# Mutating a nanobody against a Chryseobacterium KWG protein

The target was KWG Leptospira, from an unclassified Chryseobacterium, possibly one domain of the full protein.

Target sequence: MPSFGMVEKEKEIIPIKYDGIGRFFGEGLVPAKVNEKWGFIDKKGKEVLPFKYDFAYKFSSGLACVEIDKKRGFIDKTGKVVIPIIYDETGAIFDNDEMEVEKDGRKFYIDKTGKEIE

Starting nanobody (VHH): QVQLVESGGGLVQAGGSLRLSCAASGSVSNILAAGWYRQAPGKQREVVATSLTLTISEYADSVKGRFTISRDNDKNTVDLQMNNLKPEDTADYYCRAIILLPDDEVDDYWGQGTQVTVSS

Predicted complex (target, then binder):
């Protein structure tokens, strides 16, 4: 998972509680990190989805990759889990409505509903 | 380009108050998060107060209860109200802001600083 929401510069020398924020908005929201947890804020800086994920990607095509306890899954813009948070590895953005994931040492593709693609 | 400009610093007697203001100008769509930092001579820069979201603010223990950070996103300003000032608050104060740019890019900016001197 690439560094997501990192706004620190290499020259940051001050111990701070600024955690992180995504570099680009996706679908009106940007991931932001407060107290070591990621959530989502809008373009006015208002909390829209709570700060409860260990990691979060920006929204793309109605879904955002989130991480809890080293497992990944996908939520919609209301915070509803659409693809269960059970995968050891995922991408962040679906390519042609497909994404390669890894669970328990096995790699395979899923669609945007979480259904395995044969 | 975005520029952060601090104002409101100066000389004040212990127990007094000052209000620092940080104005973001240029191609600014909004301020997403902001903070005030300070650096006393010979010391490392430290966080004083942050406005992490519109509703979440945090403070250094040394200023809690005396300093208040506030944002006005309509004016693109971030203010620090400093009450009951102590000589230990003497420092250069810097504004930092996470800015939403017109192309939906997010970037990080620092101001040039404003000096606060608290006399005993």
């Amino acid at each position: 998972m690439p560094s997501f929401g990192m706004v620190e510069k290499e020259k940051e020398i001050i111990p701070i509680k600024y955690d992180g924020i995504g570099r680009f908005f996706g679908e009106g929201l940007v991931p932001a990190k407060v107290n070591e947890k990621w959530g989502f804020i809008d373009k006015k800086g208002k909390e829209v989805l709570p700060f409860k994920y260990d990691f979060a990607y920006k929204f793309s095509s109605g879904l955002a990759c989130v991480e809890i306890d080293k497992k990944r899954g996908f939520i919609d813009k209301t915070g509803k889990v659409v693809i269960p948070i059970i995968y050891d590895e995922t991408g962040a953005i679906f390519d042609n409505d497909e994404m390669e994931v890894e669970k328990d040492g096995r790699k395979f593709y899923i669609d945007k509903t979480g259904k395995e693609i044969e | 380009q975005v520029q952060l400009v601090e104002s409101g610093g100066g000389l004040v007697q212990a127990g007094g108050s000052l209000r620092l203001s940080c104005a973001a100008s240029g191609s600014v769509s909004n301020i997403l998060a902001a903070g005030w930092y300070r650096q006393a001579p010979g010391k490392q820069r430290e966080v004083v107060a942050t406005s992490l979201t519109l509703t979440i603010s945090e403070y250094a223990d040394s200023v809690k209860g005396r300093f208040t950070i506030s944002r006005d996103n309509d004016k693109n300003t971030v203010d620090l109200q400093m009450n009951n000032l102590k000589p230990e608050d003497t420092a250069d104060y810097y504004c930092r802001a996470i800015i939403l740019l017109p192309d939906d890019e997010v970037d990080d900016y620092w101001g040039q600083g404003t000096q606060v001197t608290v006399s005993s």

The site was mostly loop: target Ile16 to Tyr18, Ile21 to Phe25 and the lysine-rich Asp42 to Lys46, with Val30 and Ile41 contributed by strands. In the starting model, binder Asp104 and Val106 in CDR3 paired backbone to backbone with target Phe25 and Arg23. Binder Leu32 and Leu100 also lay against that phenylalanine, while framework Tyr37 and Val47 covered target Ile16.

Numbering runs sequentially along each chain, without an antibody scheme, and every mutation was in the binder. All structures and outcomes here were computed, so they are plausible predictions that no measurement has verified.

## Trial 1: Asn30Trp + Leu100Gln

In terms of predicted binding, Asn30Trp + Leu100Gln was a step backward from the starting design. Asn30 in CDR1 had hydrogen-bonded to the backbone of target Lys43, and Leu100 in CDR3 had rested against target Phe25 and Lys43. The variant could not be placed with confidence. Replacing a compact hydrogen-bonding group with a bulky ring may have hurt, as may making the leucine polar, but the two were not separated.

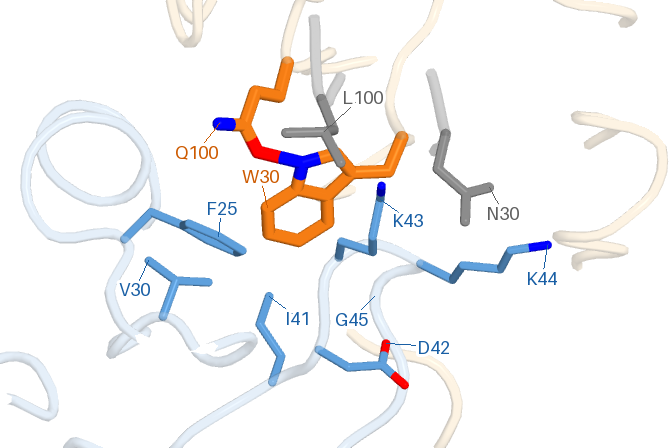
Asn30Trp + Leu100Gln near target Phe25 and Lys43, with old side chains in gray, new ones in orange and target residues in blue. Only one of the repeated predictions is pictured each time, with dashes for its possible hydrogen bonds; the description keeps to bonds found in a majority of the models.

## Trial 2: Leu32Phe + Arg96Phe + Glu105Met

According to the model, Leu32Phe + Arg96Phe + Glu105Met likely diminished binding. Leu32 in CDR1 had sat among target Ile21, Phe25 and Lys43. In CDR3, Arg96 had grazed target Ile16 and Tyr18, and Glu105 had leaned on target Phe24. No reliable complex emerged despite the added hydrophobic surface, and no single mutation could be blamed.

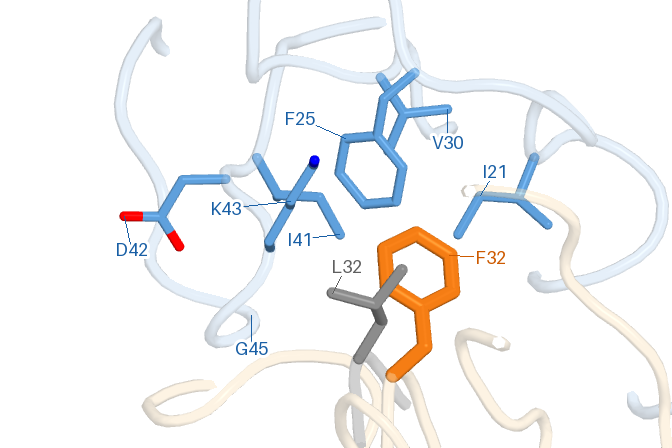
Leu32Phe among target Ile21, Phe25, Val30 and Ile41.

## Trial 3: Leu32Asp

Of the running best and the Leu32Asp variant, the better predicted binder was the running best. The leucine had packed against target Ile21, Phe25 and Lys43, whereas aspartate gave no convincing pose. Burying a carboxylate in this largely nonpolar patch probably cost more than the nearby lysine could repay.

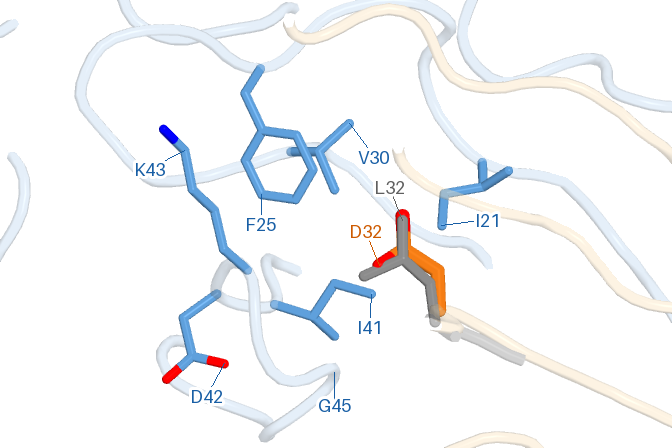
Leu32Asp overlaid on the earlier pose, with target Ile21, Phe25 and Lys43.

## Trial 4: Gly35Asp + Asp108Phe

Following Gly35Asp + Asp108Phe, the target was expected to be bound less well than by the running best. Neither Gly35 in CDR1 nor Asp108 in CDR3 had touched the target consistently, and the variant's placement was uncertain, so contacts did not explain the loss. An effect on the nanobody's own structure was one possibility.

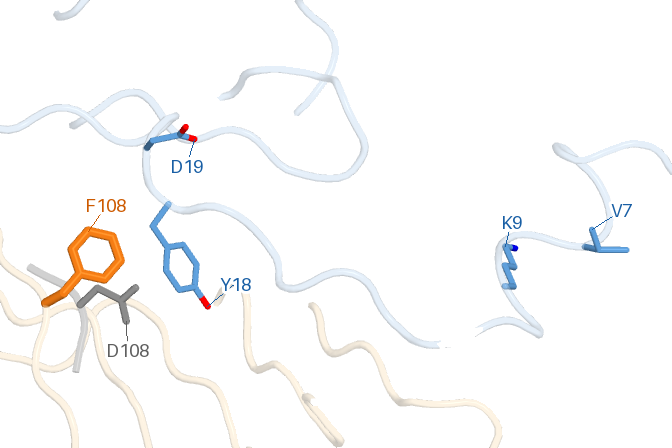
Asp108Phe with target Val7, Lys9, Tyr18 and Asp19.

## Trial 5: Leu32Phe + Leu54Met + Leu100Thr

For modelled binding, Leu32Phe + Leu54Met + Leu100Thr was a setback relative to the running best. Binder Leu32 and Leu100 had shared target Phe25 and Lys43, while Leu54 in CDR2 had lain against target Lys44 and Gly45. With these leucines replaced, the model found no dependable arrangement. Poorer shape matching was a plausible cause, though at which position remained open.

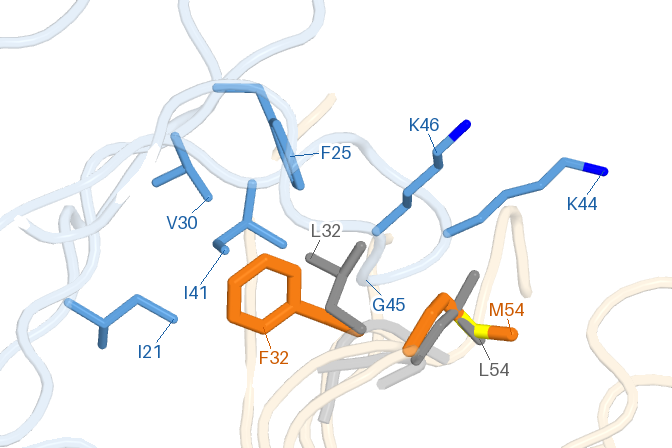
Leu32Phe + Leu54Met with target Ile21, Phe25, Lys44 and Gly45.

## Trial 6: Leu32Tyr

The model indicated that Leu32Tyr likely weakened binding. The leucine's fit against target Ile21, Phe25 and Lys43 gave way to an ill-defined complex. This suggested that a rigid aromatic ring was too large here, consistent with both variants containing Leu32Phe. The starting design remained the running best.

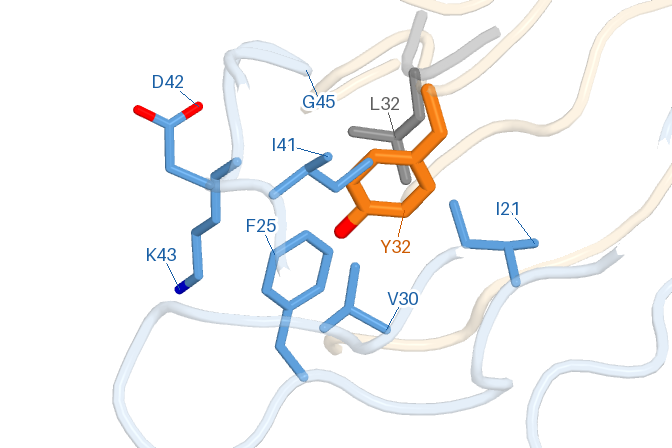
Leu32Tyr overlaid on the earlier pose, with target Ile21, Phe25 and Ile41.

## Trial 7: Ala33Phe + Leu100Glu + Asp103Gly

Between the running best and the Ala33Phe + Leu100Glu + Asp103Gly variant, the better predicted binder was the variant, by a wide margin. Ala33 in CDR1 had made no lasting contact, but Phe33 reached target Lys17 and Tyr18. Binder Glu100 kept the leucine's packing against target Phe25 and Lys43 and added a salt bridge to that lysine, a dual role that suits glutamate's methylenes and charged tip. Gly103 in CDR3 just brushed target Phe24, where the aspartate had held no steady contact.

The pose also shifted. Binder Arg96 now hydrogen-bonded to the backbone of target Lys17 and Tyr18, and binder Ile98 met that tyrosine. In exchange, binder Leu32, Leu52 and Leu54 let go of target Ile21, Val34 and Gly45, respectively. The gain could not be assigned to any one mutation, and all three were carried forward.

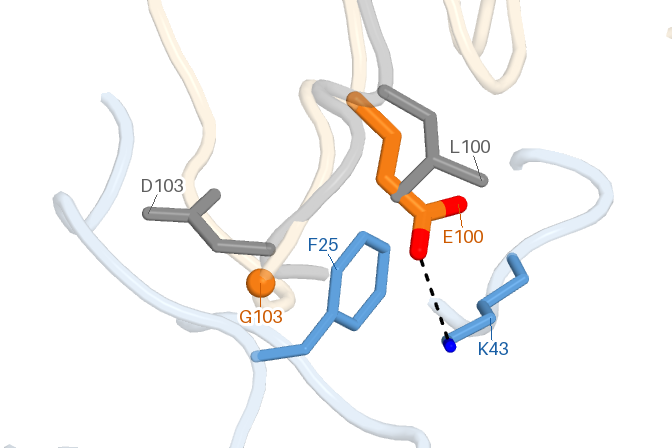
Leu100Glu + Asp103Gly beside target Phe25 and Lys43, with the old binder overlaid on the new pose.

## Trial 8: Leu32Ile

After Leu32Ile, the target was predicted to be bound better than by the running best. Both side chains packed against target Phe25, so no new partner accounted for the gain. Isoleucine has the same volume but branches closer to the backbone, which may have fitted the space better or steadied CDR1. The mutation was kept.

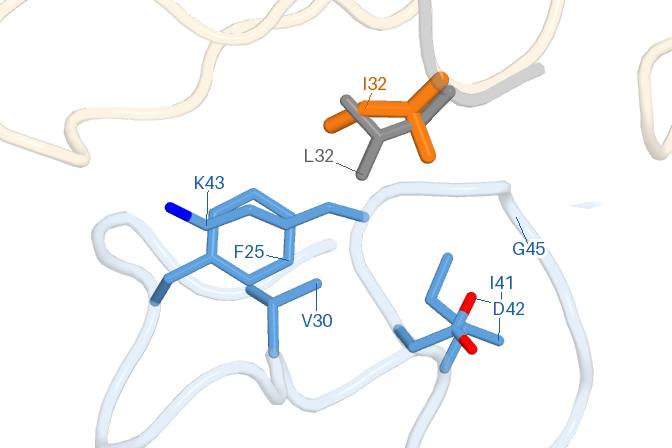
Leu32Ile with target Phe25, Val30 and Ile41.

## Trial 9: Phe33Tyr + Arg96Asp + Ile98Asn

In computed binding, Phe33Tyr + Arg96Asp + Ile98Asn was a large step backward from the running best. Binder Phe33 had covered target Lys17 and Tyr18, binder Arg96 had hydrogen-bonded to their backbone, and binder Ile98 had bridged target Tyr18 and Ile21. No trustworthy pose survived. Aspartate cannot donate arginine's hydrogen bonds, and the other mutations added polarity at packing positions, so this patch may have been disrupted in several ways.

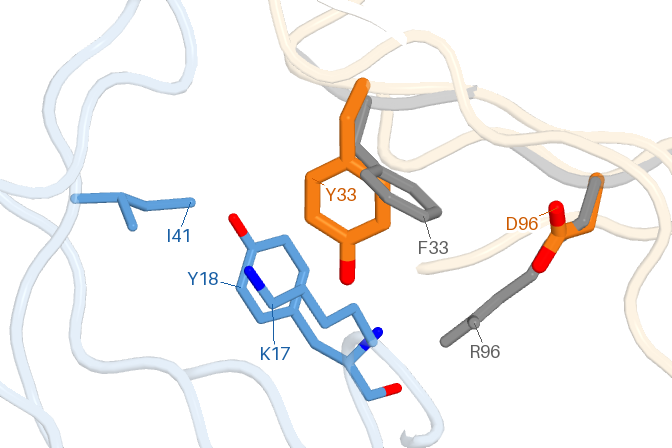
Phe33Tyr + Arg96Asp overlaid on the earlier pose, with target Lys17, Tyr18 and Ile41.

## Trial 10: Tyr59Thr + Glu100Tyr

By the model's account, Tyr59Thr + Glu100Tyr likely diminished binding severely. Tyr59 in CDR2 had only skimmed target Ile14, whereas binder Glu100 had packed against target Phe25 and paired with the charge of target Lys43. The variant did not dock convincingly. The glutamate was the more obvious loss, although this pair did not isolate it.

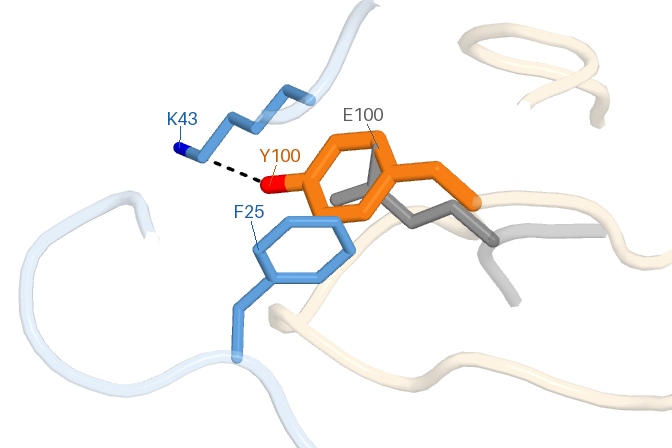
Glu100Tyr beside target Phe25 and Lys43.

## Trial 11: Glu100Phe

Of the running best and the Glu100Phe variant, the running best was by far the better modelled binder. This mutation alone left no credible pose in place of the contacts with target Phe25 and Lys43. Phenylalanine cannot form the salt bridge, but uncharged leucine had packed here in the starting design, so the ring's bulk may have mattered alongside the missing charge.

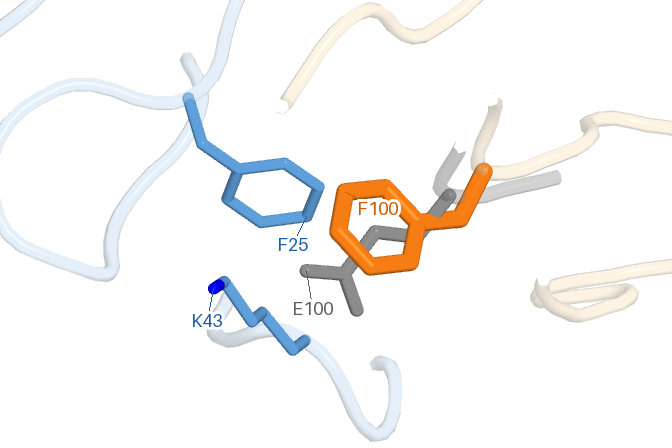
Glu100Phe beside target Phe25 and Lys43.

## Trial 12: Leu54Glu

Following Leu54Glu, the target was expected to be bound about as well as by the running best. This CDR2 position no longer had a stable contact, and glutamate made none either. Elsewhere, a close approach between the like charges of binder Asp61 and target Glu12 disappeared, with no evident benefit. The running best stayed as it was.

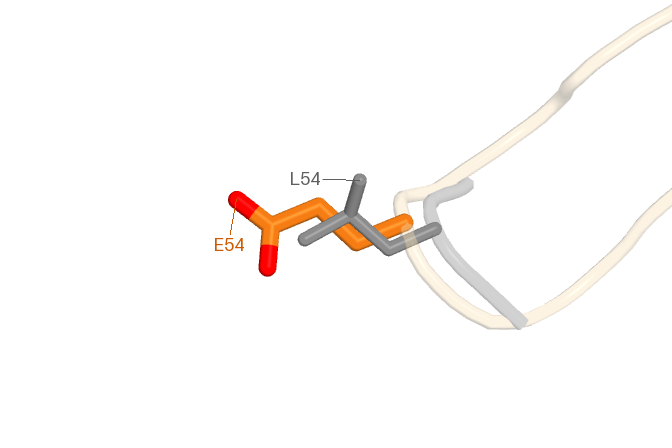
Leu54Glu, with no target residue near enough to draw.

## Trial 13: Ile32Gly + Leu52Thr + Val106Pro

As for predicted binding, Ile32Gly + Leu52Thr + Val106Pro fell far behind the running best. Binder Ile32 had touched target Phe25, and Leu52 in CDR2 had touched target Lys17. Binder Val106 had lain against target Phe24 and Phe25 while pairing with the backbone of target Arg23. The model could not settle on a complex. Glycine and threonine offer less packing surface, and proline lacks a backbone amide hydrogen, so any of the three could have contributed.

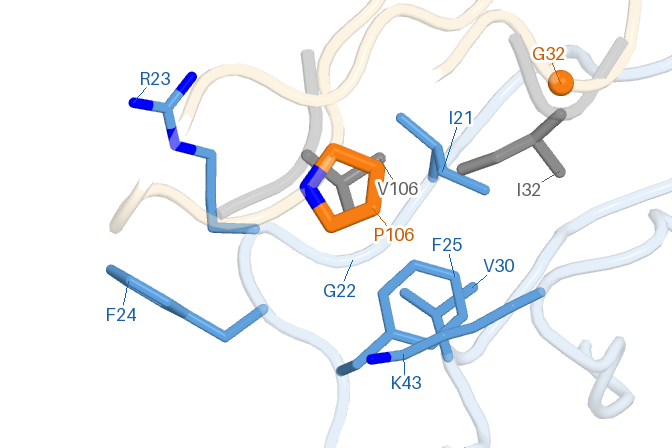
Val106Pro + Ile32Gly overlaid on the earlier pose, with target Arg23, Phe24 and Phe25.

## Trial 14: Ser29Val + Leu54Glu

From what the model said, Ser29Val + Leu54Glu likely enhanced binding. Neither binder position engaged the target steadily before or after, so direct contacts offered no explanation. Binder Asp61 again lost its proximity to target Glu12, but that had also happened with Leu54Glu alone, without a gain. The difference therefore pointed to Val29, by itself or together with Glu54, perhaps through the conformation of CDR1. Both mutations were carried forward.

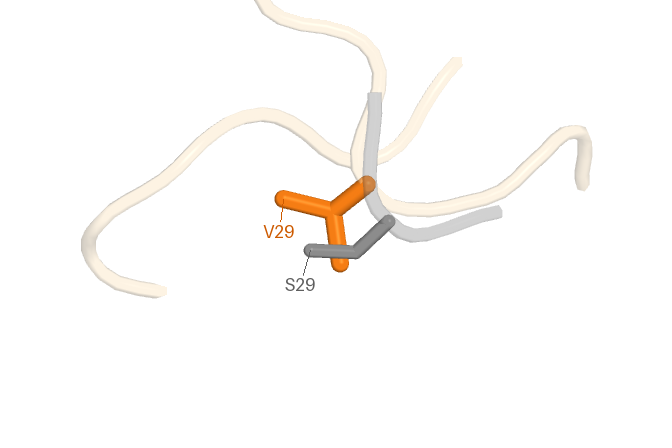
Ser29Val, with no target residue near enough to draw.

## Trial 15: Asp104Trp

Between the running best and the Asp104Trp variant, the prediction favored the running best as a binder. Tryptophan preserved this CDR3 position's backbone hydrogen bond and packing with target Phe25, but merely lay against target Lys43, where aspartate had formed a salt bridge. The charge pair was apparently worth more than the added ring surface.

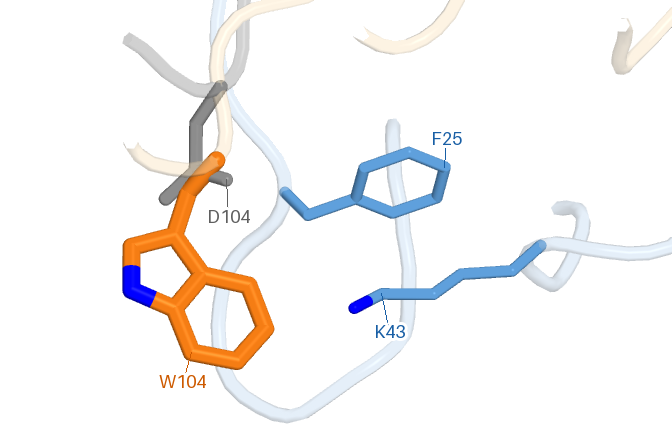
Asp104Trp beside target Phe25 and Lys43.

## Trial 16: Thr53Leu + Glu105Trp

With Thr53Leu + Glu105Trp, the target was predicted to be bound far less well than by the running best. In CDR2, Thr53 had touched target Gly45, and Leu53 extended this to target Lys44 and Lys46, while binder Leu52 also reached the glycine. In CDR3, Trp105 stayed against target Phe24 but lost the glutamate's salt bridge to target Arg23. That loss may have outweighed the broader packing, although a poor fit of the new leucine could not be excluded. Neither mutation was kept.

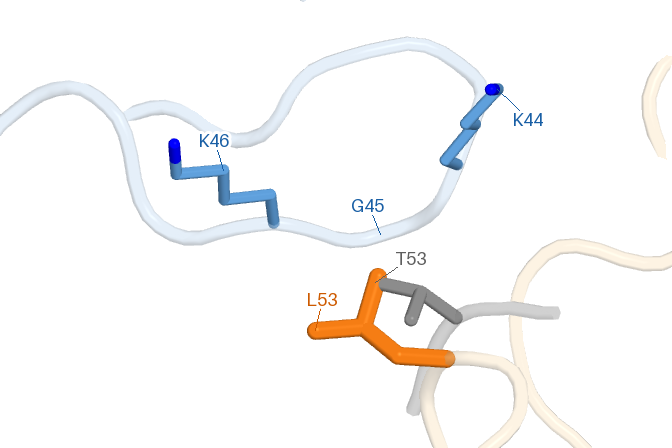
Thr53Leu with target Lys44, Gly45 and Lys46.

## The final design and what the target wants

The best design overall came from trial 14: QVQLVESGGGLVQAGGSLRLSCAASGSVVNIIFAGWYRQAPGKQREVVATSLTETISEYADSVKGRFTISRDNDKNTVDLQMNNLKPEDTADYYCRAIIELPGDEVDDYWGQGTQVTVSS

It carried Ser29Val + Leu32Ile + Ala33Phe + Leu54Glu + Leu100Glu + Asp103Gly, had a confidently modelled interface, and was predicted to bind far better than the starting design.

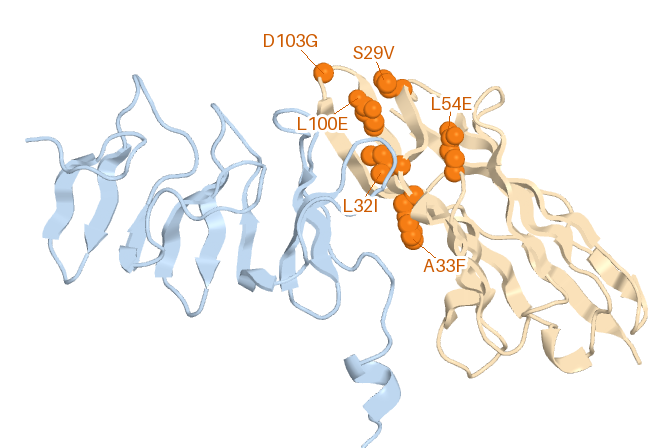
The whole final complex, with the target in pale blue, the binder in pale orange and side chains that differ from the start as orange spheres.

The predictions favored an acidic CDR3, with binder Glu100 and Asp104 paired with target Lys43, and binder Glu105 and Asp107 with target Arg23. Backbone hydrogen bonds from binder Asp104 and Val106 aligned this loop along target Arg23 to Phe25. Around target Lys17 and Tyr18, the favored binder combined aromatic Phe33, hydrogen-bonding Arg96 and aliphatic Ile98, though none was tested alone. Binder Asn30, Tyr37 and Thr53 completed the interface at target Lys43, Ile16 and Gly45, respectively.

Against target Phe25, the model preferred a medium-sized aliphatic residue at binder position 32, isoleucine above leucine, and disfavored aspartate and tyrosine. It also favored Val29 alongside Glu54, outside the binder's steady contacts. Above all, the predictions argued against trading CDR3's salt-bridging acids for aromatic rings, as seen directly at binder positions 100 and 104 and suggested at 105.